The target is a bacterial thioredoxin, a member of a family of proteins that carry out thiol-disulfide exchange. The site is a largely nonpolar patch made mostly of loops, and the binder is a 73-residue minibinder. Every structure here is modelled, and each effect on binding comes from a calculation rather than an experiment.

Target sequence: MSRVIEVTDQNFEEEVLRSDLPTEVDFWAPWCGPCRMVSPIYDKLSEEYDGRFKFCKINVDENQQTAMKYQIMSIPMQMFFTDGQKVNEILGAVPEHTIQTMVDGILQSFPTDEKGRLKVILTSWTEHNKQHSEKFRKWAKKAENAESIPIYNRALQVAKELEKANEMLSQVLAELQGGG

Starting binder: RPLTPREYLERLREQLIERFERGEPPAGAVILWPPDFVFDDDERRLARAIQEALEYYFEHGDEEEALRRLRAA

At the start, the binder's first helix rests on the target's M73 and reaches its Q71, E89 and L91. A binder loop, from P26 to L32, runs past the target's W31 and P34 and forms backbone hydrogen bonds with its M73, I75, L91 and A93. Each round edits the best design so far, the incumbent, and is judged against it.

## Round 1: L12K, R19E and V30A

What happens when L12K, R19E and V30A arrive together? The binder's L12 packs on the target's M73, R19 forms a salt bridge with E89 and touches L91, and V30 lies against W31 and P34 while its backbone bonds to I75.

Predicted binding is sharply reduced, and the starting design stays. No reliable pose emerges, so blame cannot be assigned. Plausibly, lysine suits the greasy methionine poorly and glutamate repels the target's E89.

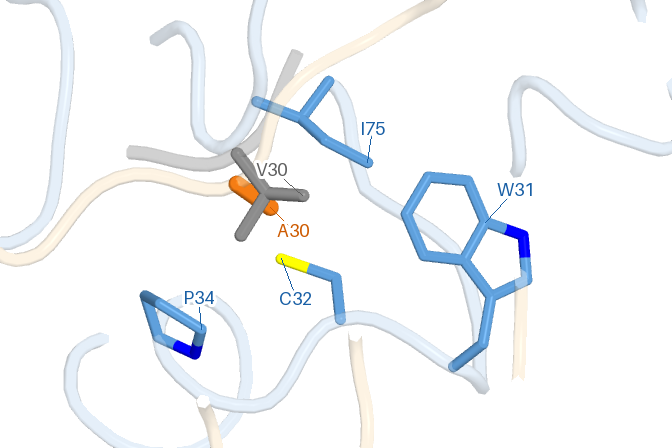
V30A beside the target's W31, C32, P34 and I75, with the old side chain gray, the new one orange and target residues blue. Throughout, dashed lines are the polar contacts of just the one model drawn; some don't hold up in repeat predictions, and the text doesn't count them.

## Round 2: Y8F, P26V and A29E

How do Y8F, P26V and A29E fare? In the binder's first helix, Y8 leans on the target's M73, while P26 and A29 in the loop both touch its L91.

The trio reduces predicted binding and is dropped. F8 and V26 keep their partners, but E29 trades the target's L91 for P34 and a backbone bond to A93, and the binder's L32 loses the target's V60. A charge in this nonpolar spot may be costly, though no edit is isolated.

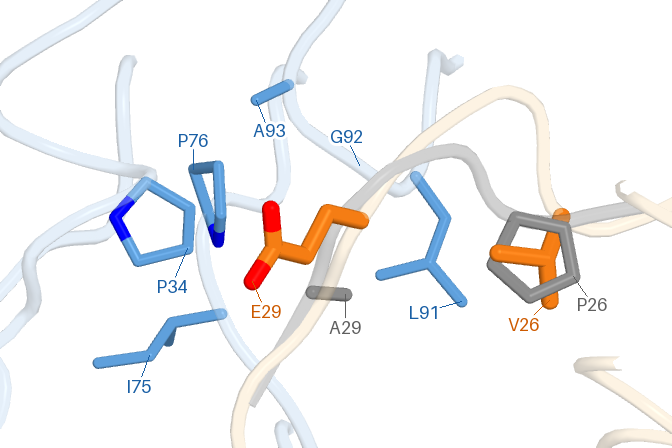
A29E and P26V near the target's P34, L91, G92 and A93.

## Round 3: Q15R

What does Q15R do? The binder's Q15, in the first helix, hydrogen-bonds to both the side chain and the backbone of the target's Q71.

Predicted binding is improved, and R15 joins the incumbent. Arginine keeps those bonds and also packs on the target's M73, while the binder's F58 picks up the target's M37. The long side chain probably serves both needs here, offering a polar tip to glutamine and a hydrocarbon stem to methionine.

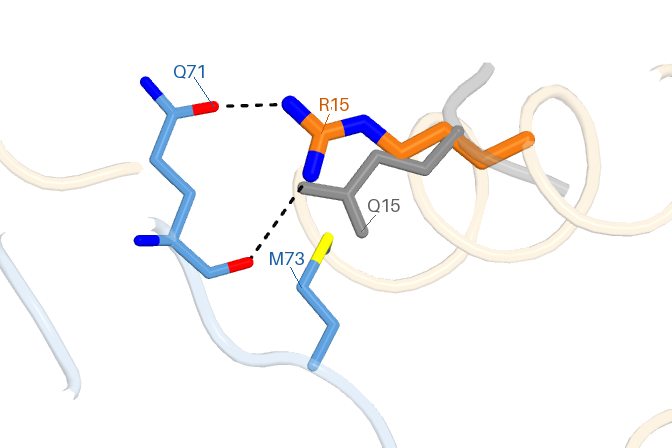
Q15R with the target's Q71 and M73.

## Round 4: A29W

What follows from A29W alone? The binder's A29 is a small loop residue that has been resting on the target's L91.

Predicted binding is greatly reduced, so alanine stays. Tryptophan reaches the target's P34 and M37 and makes a backbone bond to A93, but the pose shifts. The binder's A27 loses its own bond to A93, and V30 comes away from the target's W31 and P34. The ring seems too bulky to fit without displacing its neighbours.

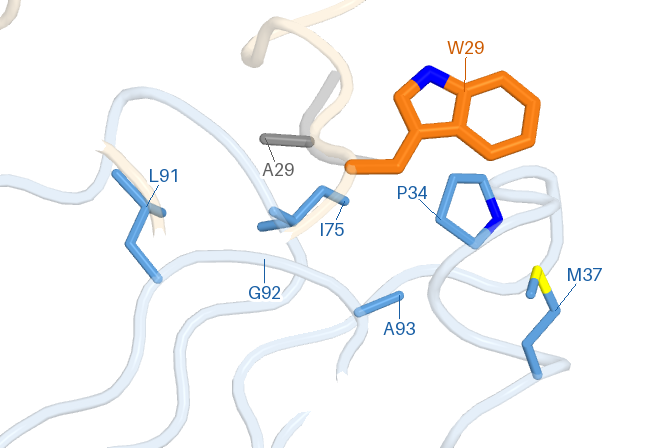
A29W among the target's P34, M37, I75, L91 and A93.

## Round 5: G28P

How does the loop respond to G28P? In the incumbent, the binder's G28 only grazes the target's P34, I75, P76, G92 and A93.

This edit improves predicted binding and is carried forward. Proline packs on the target's P34 and takes over the backbone bond to A93 from the binder's A27, which now bonds to L91 and touches G92 and A93. The binder's A29 and F58 lose their packing on the target. Proline likely helps by adding nonpolar surface and stiffening the loop in a shape that fits.

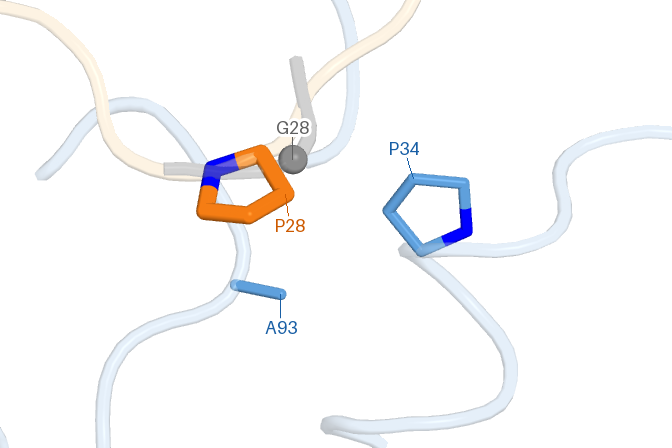
G28P next to the target's P34 and A93.

## Round 6: L32I

Does L32I make a difference? The binder's L32 sits in the loop among the target's W31, V60, I72 and M73, with a backbone bond to M73.

Predicted binding is essentially unchanged, and the incumbent keeps leucine. Isoleucine retains those contacts and adds the target's I75. Elsewhere, the binder's Y8 bonds to the backbone of the target's I72, and P35 touches its Q64. More contacts evidently need not mean a better design.

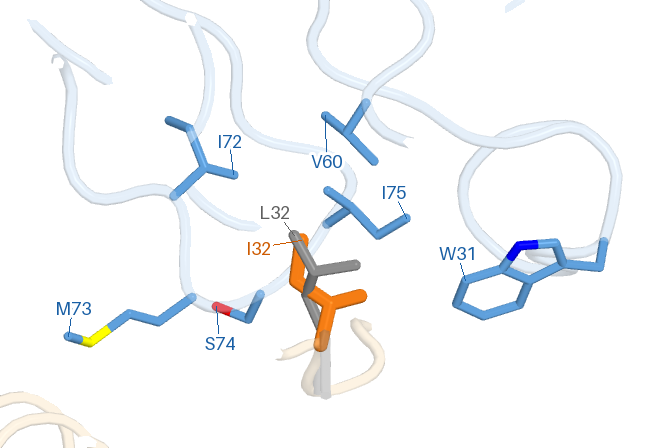
L32I surrounded by the target's W31, V60, I72, M73 and I75.

## Round 7: L32V

And what about L32V? This puts a shorter side chain where the binder's leucine meets the target's W31, V60, I72 and M73.

Again predicted binding is about the same, so leucine remains. Valine gives up the target's V60, gains S74 and I75, and keeps the backbone bond. The binder's Y8 and P35 gain the same contacts as in round 6, while R11 loses a hydrogen bond to the target's Q71. The pocket appears to accept several branched nonpolar shapes.

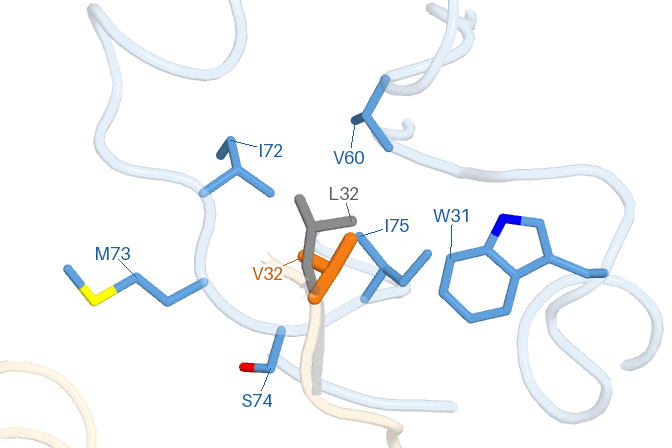
L32V with the target's W31, V60, I72, M73, S74 and I75.

## Round 8: L9R, A27G and A29S

What comes of combining L9R, A27G and A29S? The binder's L9, in the first helix, has no lasting target contact. In the loop, A27 bonds to the backbone of the target's L91 and packs on G92, A93 and V94, while A29 merely brushes the surface.

Predicted binding is improved, and all three edits enter the incumbent. G27 keeps only the backbone bond, S29 still skims the target, and R9 makes no steady contact. The binder's P28 gains packing on the target's A93, while R11 loses its bond to Q71. Glycine may let the loop settle, but the contacts explain little and no single edit can take the credit.

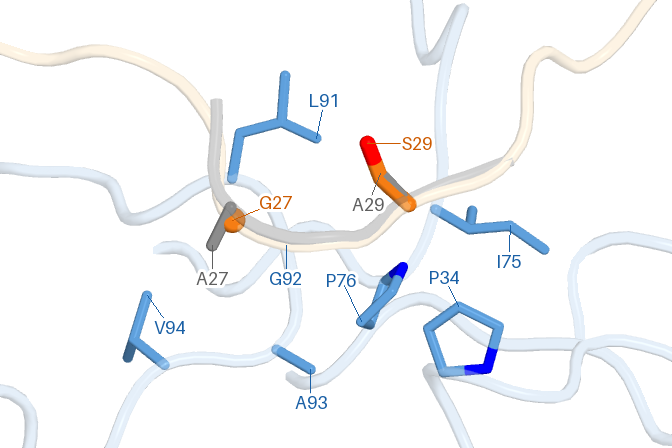
A27G and A29S near the target's P34, L91, G92, A93 and V94.

## Round 9: D41P

What is the effect of D41P? The binder's D41 belongs to its second helix and makes no steady contact with the target.

Predicted binding is heavily reduced, and the edit is discarded. P41 makes no steady contact either, yet the binder's R15 loses its hydrogen bonds and packing with the target's Q71. Proline lacks a backbone amide hydrogen and restricts backbone angles, so it may disturb this helix and, through it, the binding face.

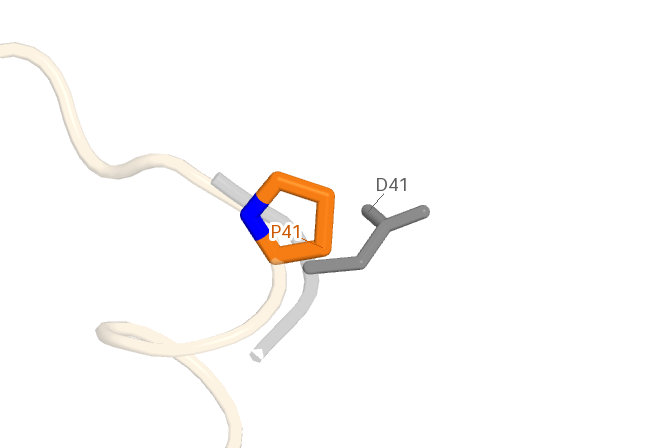
D41P, with the old binder laid onto the new pose and no target residue close enough to draw.

## Round 10: L32I with the current loop

How does L32I behave in the current incumbent? The binder's L32 now touches the target's I75 as well as W31, V60, I72 and M73.

Predicted binding is effectively unchanged, and leucine is retained. Isoleucine keeps the backbone bond but loses the target's V60 and I72, while the binder's R19 gains packing on E89. Filling the whole pocket seems not to be essential.

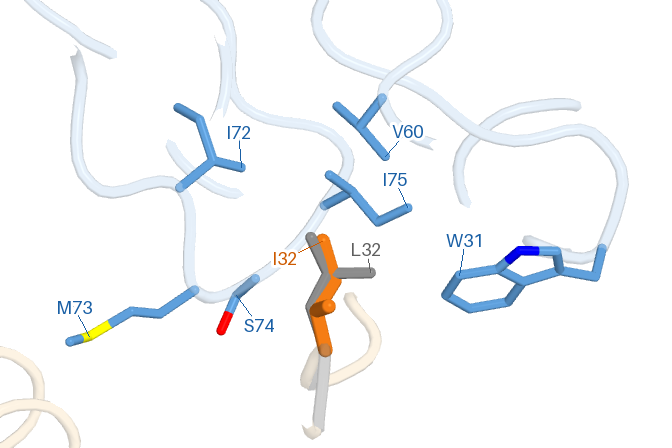
L32I beside the target's W31, V60, I72, M73 and I75.

## Round 11: G27L, S29A and L32V

Where do G27L, S29A and L32V lead? In the binder's loop, G27 bonds to the backbone of the target's L91, S29 only skims the surface, and L32 occupies the pocket by the target's W31.

Together they leave predicted binding much reduced, and none is kept. L27 packs on the target's G92, A93 and V94 but loses the L91 bond, and the binder's P28 stops packing on A93. A29 touches the target's L91, while V32 loses its W31, V60 and I72. Since alanine at 29 and valine at 32 were tolerated earlier, crowding by L27 is a reasonable but unproven suspect.

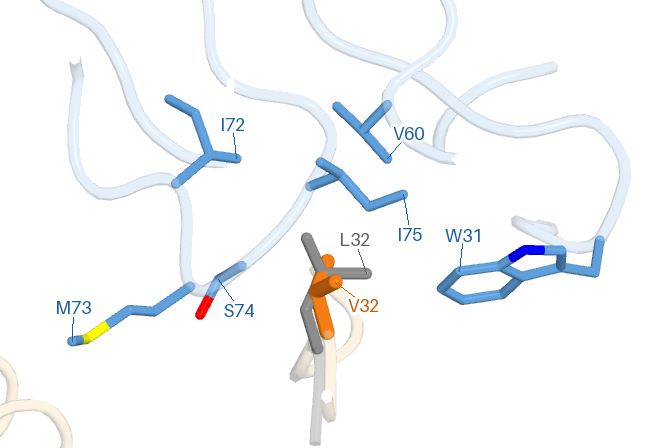
L32V near the target's W31, V60, I72, M73, S74 and I75.

## Round 12: D36S

Does D36S matter? The binder's D36 is a loop residue with no persistent target contact.

It leaves predicted binding practically unchanged, and aspartate stays. Serine also finds no steady partner, which suggests this charge contributes little to the interface.

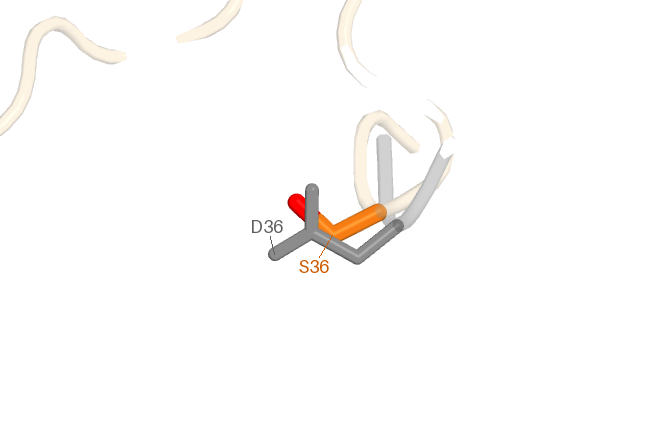
D36S, with no target residue near enough to be drawn.

## Round 13: Y8Q, L16A and P28D

What do Y8Q, L16A and P28D do as a set? In the binder's first helix, Y8 packs on the target's M73 and L16 just grazes L91. P28 rests on the target's P34 and A93, with a backbone bond to A93.

Predicted binding is strongly reduced, with no dependable pose, and the incumbent stands. Polar groups replace side chains that covered nonpolar target surface, and alanine may weaken the binder's own packing. Any of these could contribute.

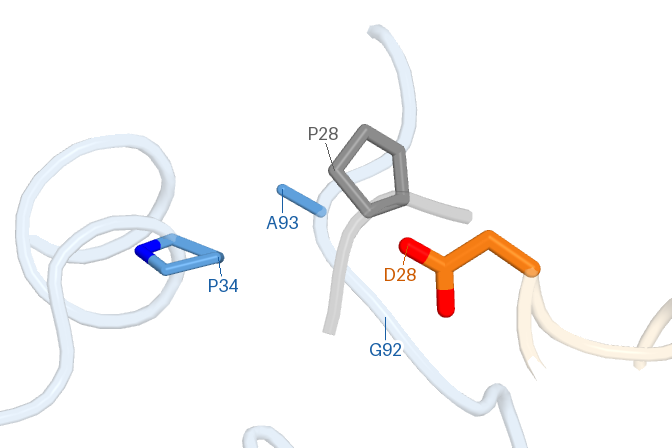
P28D by the target's P34, G92 and A93, with the variant laid onto the earlier design's pose.

## Round 14: R15A, V30L and I31W

How does the interface take R15A, V30L and I31W? The binder's R15 engages the target's Q71 and M73. V30 packs on the target's W31, C32, P34 and I75 and bonds to the backbone of I75, while the binder's I31 lightly touches M73 and S74.

Predicted binding is steeply reduced, so the set is rejected. The model finds no convincing pose. Alanine cannot make arginine's side-chain bonds, and the larger loop residues may crowd the surface, but these effects cannot be separated.

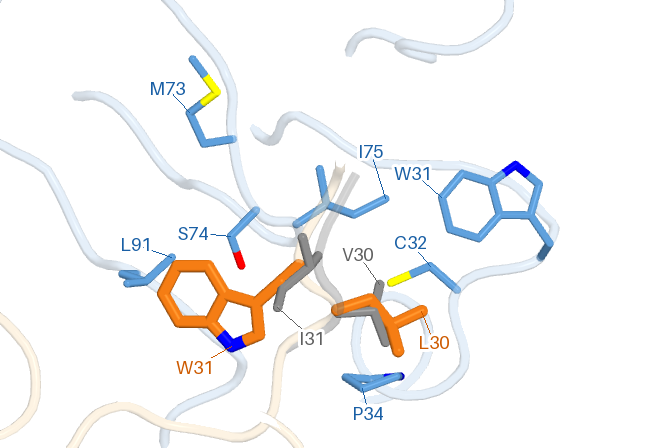
V30L and I31W near the target's W31, C32, P34, M73, S74 and I75.

## Round 15: V30A

What does V30A do by itself? It trims the binder's valine where it meets the target's W31, C32, P34 and I75.

Predicted binding is nearly unchanged, and valine stays. Alanine loses the packing but holds the backbone bond to the target's I75, which may be what matters most here. This points toward L12K or R19E as the trouble in round 1, although the surrounding design has since changed.

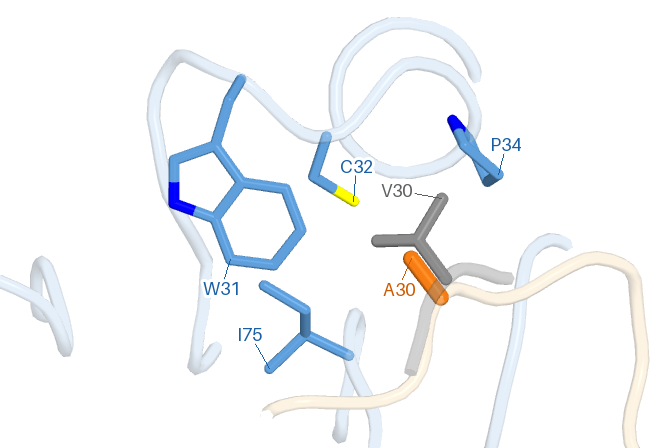
V30A alongside the target's W31, C32, P34 and I75.

## What this target wants

The best design is the one from round 8, carrying L9R, Q15R, A27G, G28P and A29S. Its modelled interface is confident, and predicted binding is greatly improved over the start.

Final binder: RPLTPREYRERLRERLIERFERGEPPGPSVILWPPDFVFDDDERRLARAIQEALEYYFEHGDEEEALRRLRAA

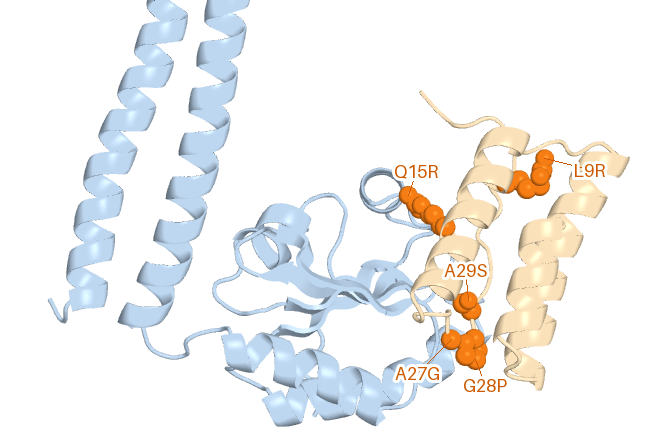
The final complex, with the target pale blue, the binder pale orange and side chains that differ from the start as orange spheres.

The predictions favor a binder loop whose backbone pairs with the target, from binder positions 27, 28, 30 and 32 to the target's L91, A93, I75 and M73, respectively. They favor proline at 28, against the target's P34, flanked by small residues at 27 and 29. Position 30 accepts valine or alanine, and 32 accepts leucine, isoleucine or, at least in an earlier loop, valine.

On the first helix, the models favor arginine at 15, reaching the target's Q71 and M73. The best design also covers M73 with Y8, R11 and L12, and pairs R19 with the target's E89, though these positions were never tested singly.

The clearest things to avoid in the predictions are tryptophan at binder position 29 and proline at 41, even though the latter lies away from the interface. Edits made in groups also caution against bulk at 27, acidic residues at 19, 28 or 29, and more polar replacements at 8 and 12.